Q: What is the target, and where does the binder sit on it?

A: It is a thiamine-binding protein domain-containing protein from Actinomycetota, or possibly one domain of it. The site spans several strands and nearby loops, mixing acidic side chains with aromatic ones.

Q: The binder is a helical minibinder of 81 residues, and these are the sequences.

Target: MQRVEFTIEPFVEAAPGDHVTAPVDALRSLGFDVDVGPFGSSCTVASDRVGDVVAAISRIAVAHGATHINIDIVAVDE

Starting binder: SREAMEAETKVVRKFRNMERKHGRRARQAPPEAVEAIAEEMLEEFAGILEEAKEVLSPKQVEALIEEARETYEEILAHRNQ

Predicted structure:
Amino acid sequence: MQRVEFTIEPFVEAAPGDHVTAPVDALRSLGFDVDVGPFGSSCTVASDRVGDVVAAISRIAVAHGATHINIDIVAVDE
Amino acid sequence: SREAMEAETKVVRKFRNMERKHGRRARQAPPEAVEAIAEEMLEEFAGILEEAKEVLSPKQVEALIEEARETYEEILAHRNQ
Repeated sequence: MQRVEFTIEPFVEAAPGDHVTAPVDALRSLGFDVDVGPFGSSCTVASDRVGDVVAAISRIAVAHGATHINIDIVAVDE
Repeated sequence: SREAMEAETKVVRKFRNMERKHGRRARQAPPEAVEAIAEEMLEEFAGILEEAKEVLSPKQVEALIEEARETYEEILAHRNQ
């Protein structure tokens, strides 16, 4: 399994914009369990699904005006 | 405002960079080095916290402190692996 942690800027304290909500909604529609925290989001996925997750995050966030995207992928024990 | 949003974004980015840096260090370190890494993270966090108090609301500052505490504990857990 791989833990995918991601942050999508700009940061909006009160209400995240579409650049954050659209990628999260898309990942959830694909069946991923996304944990949205106050300063970033994460999901743990099968190793062969990481490419799809990264593509969805980056493509959708950029399409919605993200100015900076950070994605961190960490192998985790099951 | 745009200026406030940019200042908040910069502080949050510094915080996330700190977490990723020390998290990676802890995953790669021998168990006996893990406590030093956790302490170094707290030293870096102290500086970020002073910046955060100037640009984030008190409620967001509290959330930042709680997140740092959780990351500190996650780092220390590597002592046992």

How do the two meet?

A: The binder's first helix runs from the target's loop residues Pro10 and Phe11 across strand residues including Glu9, Thr7, Glu5, Asn70, Asp72 and Val74. Its third helix lies against target Phe39 and, along with the preceding loop, reaches target Glu13. All the structures here are models, so every effect on binding is computed rather than measured. Each step is compared with the best design so far, the baseline.

Q: What does the swap V12L do?

A: Binder Val12, in the first helix, rests against target Phe11 and Phe39. With leucine, predicted binding is weaker, so valine stays. The variant has no reliable placement on the target, but a plausible reading is that the space by the two rings is too tight for a longer side chain.

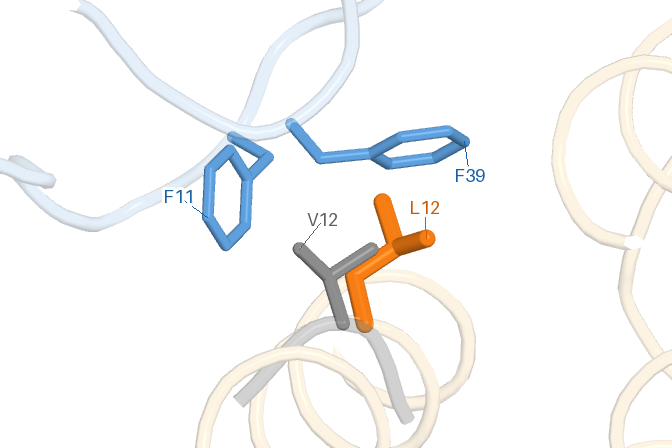
V12L beside target Phe11 and Phe39, with the old side chain in gray, the new one in orange and target residues in blue. Dashes in these pictures mark polar contacts in a single prediction; some don't hold up in repeat predictions, and the text doesn't count them.

Q: And R20Q, farther along that helix?

A: Binder Arg20 hydrogen-bonds to target Asn70 and lies against both it and Asp72. Predicted binding is about the same, and the baseline keeps arginine. Glutamine preserves the hydrogen bond and the Asp72 contact, which may be why losing the charge matters little here.

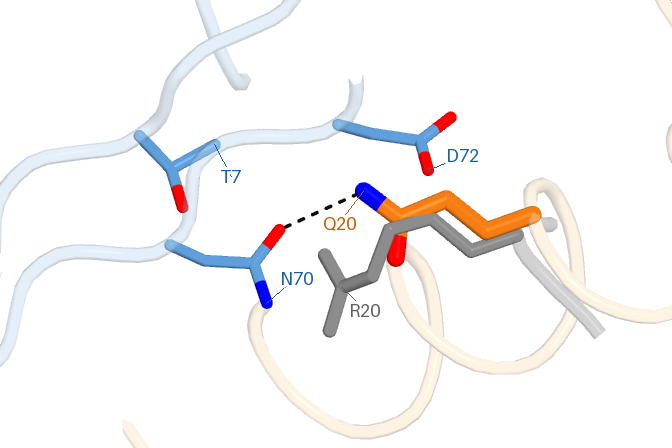
R20Q with target Thr7, Asn70 and Asp72.

Q: What about G47E?

A: Binder Gly47 sits in the second helix and makes no lasting contact with the target. The swap leaves predicted binding essentially unchanged and is not kept. Glutamate doesn't engage the target either. It generally suits a helix better than glycine, but no benefit shows.

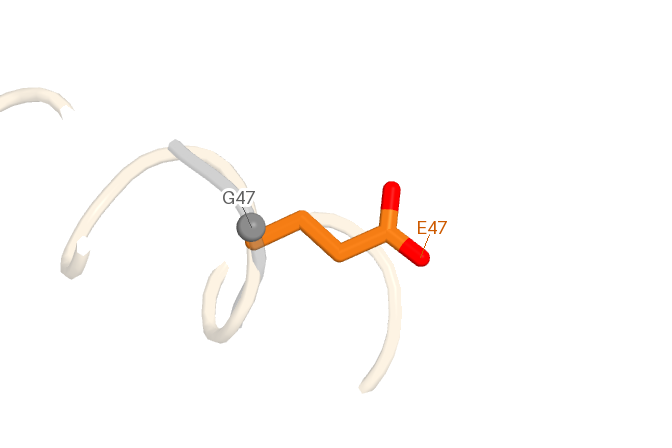
G47E, with no target residue near enough to be drawn.

Q: Suppose V12Y and E67F go in together?

A: Binder Val12 touches both target phenylalanines, while Glu67, in the third helix, leans on target Phe39. This variant is expected to be a weaker binder, and neither swap is kept. Its contacts are too uncertain to describe. Crowding by tyrosine would fit the leucine result, though this step cannot separate the two swaps.

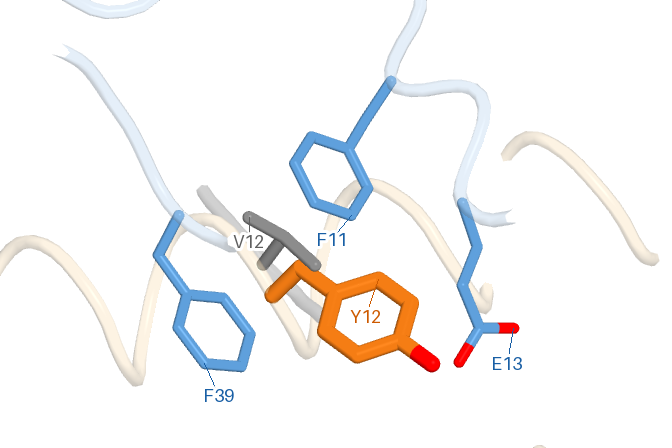
V12Y among target Phe11, Glu13 and Phe39.

Q: How does T9A fare?

A: Binder Thr9, in the first helix, sits against target Glu9 and hydrogen-bonds to the backbone of target Phe11. Predicted binding is weaker with alanine, so threonine remains. No dependable bound arrangement emerges. Alanine has no hydroxyl, so loss of that hydrogen bond is a likely cause.

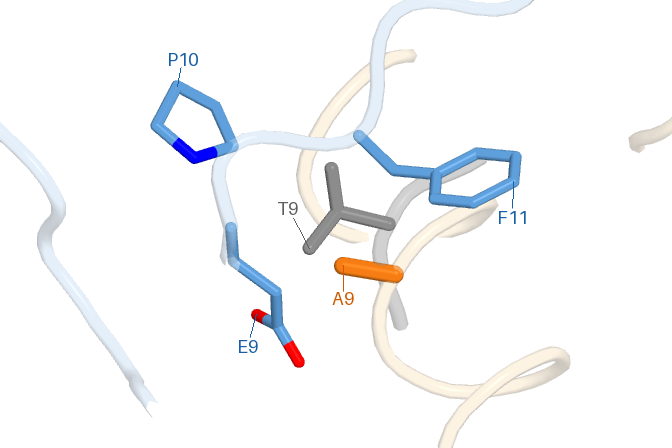
T9A next to target Glu9, Pro10 and Phe11.

Q: What happens next door, with E8S?

A: Binder Glu8 touches target Phe11, with its negative charge close to that of target Glu13. Predicted binding is stronger, and this design becomes the baseline. Serine still touches Phe11 but is neutral, so the gain probably comes from relieving repulsion between the two acids.

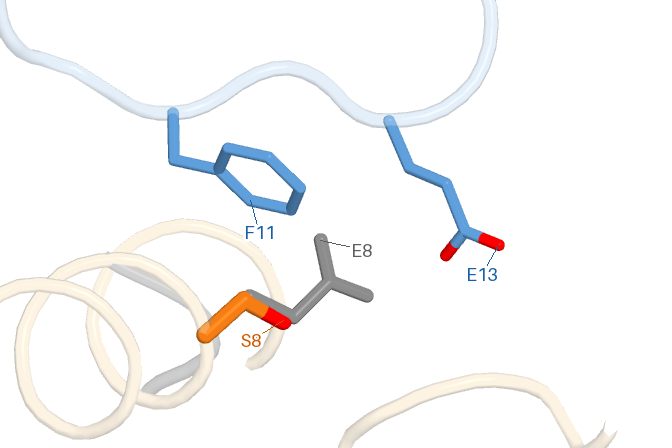
E8S near target Phe11 and Glu13.

Q: What comes of pairing R16V with L56H?

A: Binder Arg16, in the first helix, forms a salt bridge with target Glu5 and lies across Thr7 and Phe39. Binder Leu56, in a loop, only grazes target Phe11. The pair gives weaker predicted binding and is set aside.

Val16 keeps the Thr7 and Phe39 contacts without the salt bridge, and His56 settles against Phe11. Elsewhere, binder Phe15 and Gln60 now reach Phe39, binder Arg20 bridges to Glu5 but stops resting on Asn70, and binder Ser8 leaves Phe11. Losing the charge at position 16 may be the cost, but the histidine could also contribute.

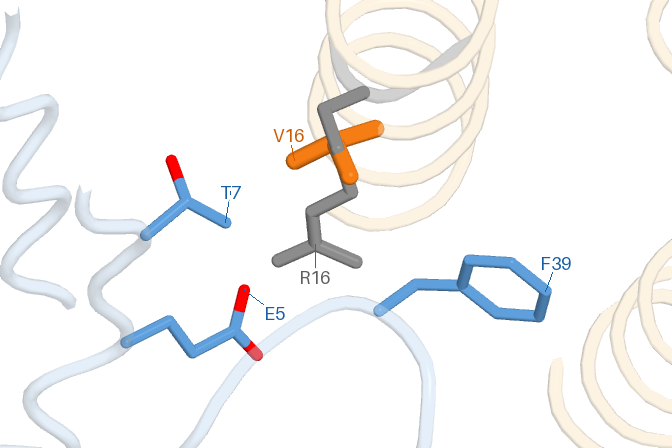
R16V with target Glu5, Thr7 and Phe39.

Q: What is the effect of T9K?

A: Binder Thr9 has its contact with target Glu9 and its hydrogen bond to the Phe11 backbone. With lysine, the design is expected to be a far weaker binder, and the baseline stands. The variant cannot be placed with confidence. A positive charge near Glu9 might seem attractive, but lysine is probably too long for a spot so close to the target's backbone.

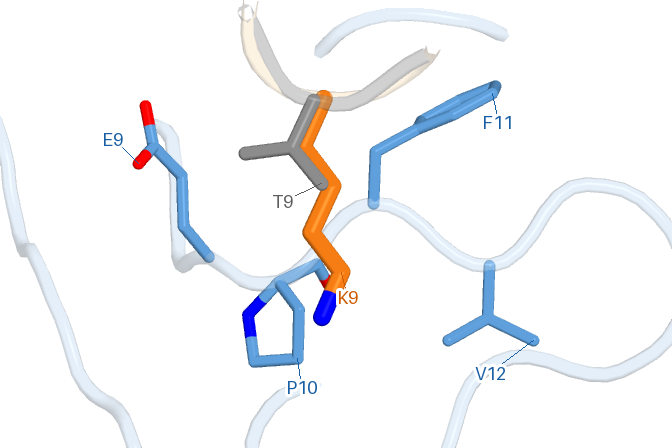
T9K overlaid on the baseline's pose, with target Glu9, Pro10, Phe11 and Val12.

Q: And R16K?

A: Binder Arg16 pairs with target Glu5 and touches Thr7 and Phe39. Predicted binding is far stronger with lysine, which joins Ser8 in the baseline. Lys16 makes the same contacts, while binder Arg20 gains its own salt bridge to Glu5 and binder Arg13 stops pressing against target Glu9.

The slimmer lysine may let both positive side chains reach Glu5. The Arg20 bridge is unlikely to be the whole explanation, since it also appears in the variant with Val16 and His56.

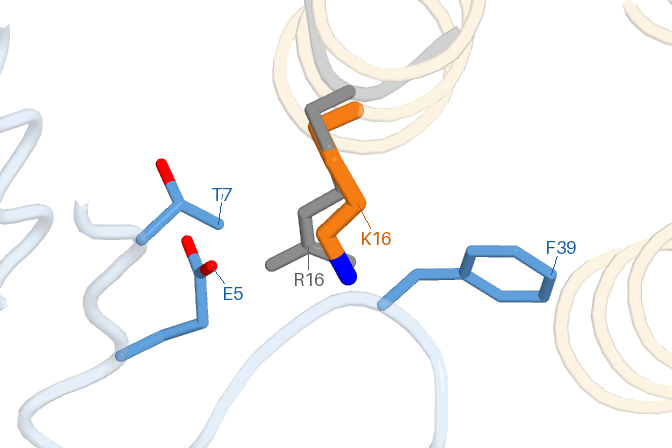
R16K beside target Glu5, Thr7 and Phe39.

Q: How about T9Y together with E67Y?

A: Binder Thr9 holds the backbone of target Phe11 and touches Glu9, while binder Glu67 now only brushes target Pro38 and Phe39. Predicted binding is far weaker, and both swaps are dropped. There is no trustworthy model of the new contacts. A bulky ring in place of threonine is the likelier culprit, given the single swaps there, but it is not isolated.

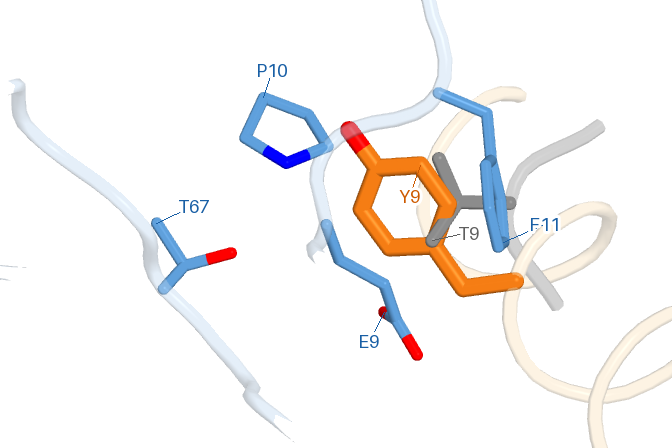
T9Y with target Glu9, Pro10, Phe11 and Thr67.

Q: And T9N with E67F?

A: The same contacts are at stake: binder Thr9 with target Glu9 and Phe11, and binder Glu67 faintly with Pro38 and Phe39. This too is expected to be a far weaker binder and is not carried forward. How it would sit is unclear. Asparagine can form hydrogen bonds, but perhaps not with threonine's geometry, and the phenylalanine may share the blame.

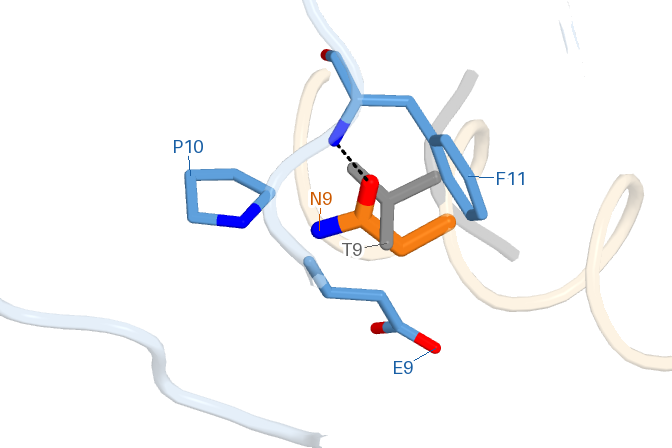
T9N near target Glu9, Pro10 and Phe11.

Q: What does E67R do on its own?

A: Binder Glu67 is only just in reach of target Pro38 and Phe39. Arginine makes predicted binding weaker, so glutamate stays. The new side chain does lie against Phe39, and the contacts don't explain the loss.

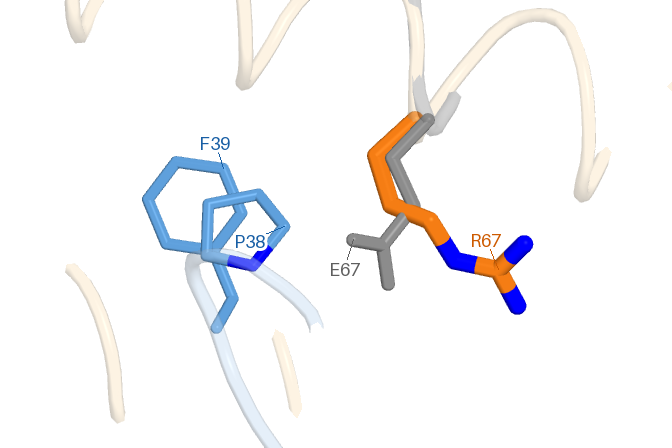
E67R beside target Pro38 and Phe39.

Q: What about S8E?

A: Binder Ser8 rests on target Phe11. With glutamate restored, predicted binding is weaker, and serine is retained. Glu8 touches Phe11 too but again brings its charge near target Glu13, which supports the idea that repulsion matters here.

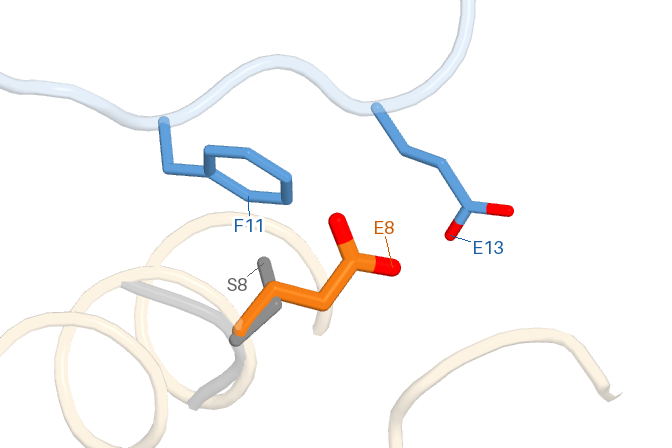
S8E with target Phe11 and Glu13.

Q: How do A63L and L64M fare as a pair?

A: Both are in the binder's third helix, where Ala63 touches target Pro38 and Phe39, and Leu64 touches Phe39. The result is expected to be a stronger binder, and both swaps enter the baseline. Leu63 and Met64 keep the same partners. A larger leucine and a flexible methionine may cover this nonpolar loop more snugly, though neither can be credited alone.

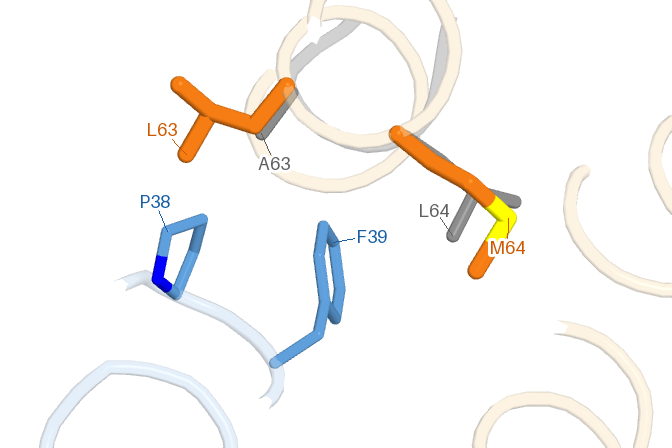
A63L and L64M with target Pro38 and Phe39.

Q: What happens with R27K?

A: Binder Arg27, near the end of the first helix, lies against target Val74. Predicted binding is weaker, so arginine remains. Lysine also touches Val74, leaving no clear explanation in the contacts. Arginine's broad, flat tip may simply cover the valine better.

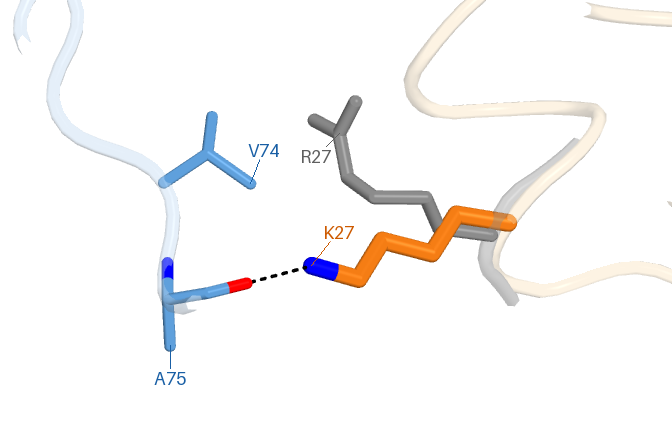
R27K near target Val74 and Ala75.

Q: And Q60A?

A: Binder Gln60, early in the third helix, sits against target Glu13. Alanine gives stronger predicted binding and is adopted. It keeps that contact, so the reason is uncertain. Alanine favors helices and has no flexible side chain to immobilize, either of which might help.

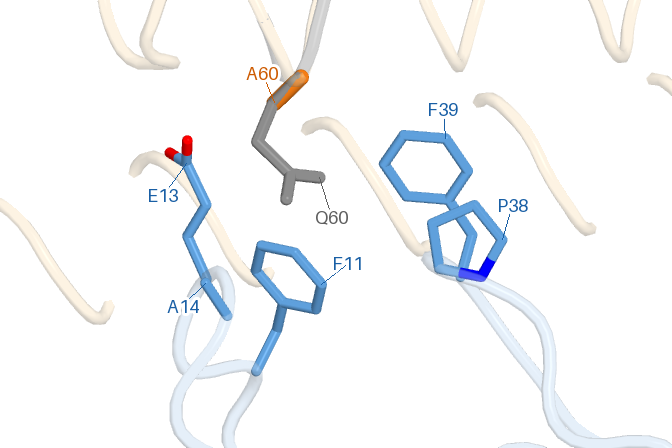
Q60A amid target Phe11, Glu13, Ala14, Pro38 and Phe39.

Q: Which design comes out best overall?

A: The one carrying E8S, R16K, Q60A, A63L and L64M. Its predicted binding is far stronger than the starting binder's, and its interface is modeled with confidence.

Its sequence is: SREAMEASTKVVRKFKNMERKHGRRARQAPPEAVEAIAEEMLEEFAGILEEAKEVLSPKAVELMIEEARETYEEILAHRNQ

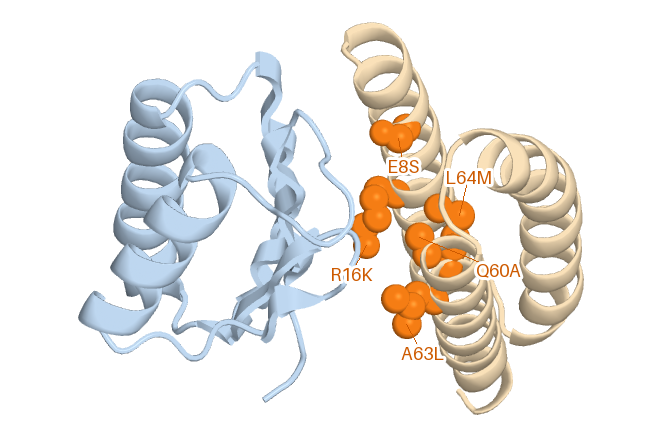
The whole final complex, with the target in pale blue, the binder in pale orange and the side chains that differ from the start as orange spheres.

Q: So what does this target want from a binder?

A: Around target Phe11, the predictions favor compact side chains: binder Thr9 to hydrogen-bond to the backbone, Val12 to fit against Phe11 and Phe39, and a neutral Ser8. Nearby, binder Met5 covers target Pro10, while Ser57 hydrogen-bonds to target Glu13 and a small Ala60 rests against it.

Along the strands, they favor positive side chains, with lysine preferred at binder position 16 and arginine at 27. In the final model, binder Arg13 pairs with target Glu9, and binder Arg20 holds the salt bridge to Glu5 and a hydrogen bond to Thr7. Binder Lys16 lies on target Thr7 and Phe39 without its earlier bridge, and Arg27 covers target Val74. Over target Pro38 and Phe39, the nonpolar pair of binder Leu63 and Met64 is favored.

The predictions argue against an acid at binder position 8, a bulkier residue at 12, arginine at 67, and giving up the threonine at 9.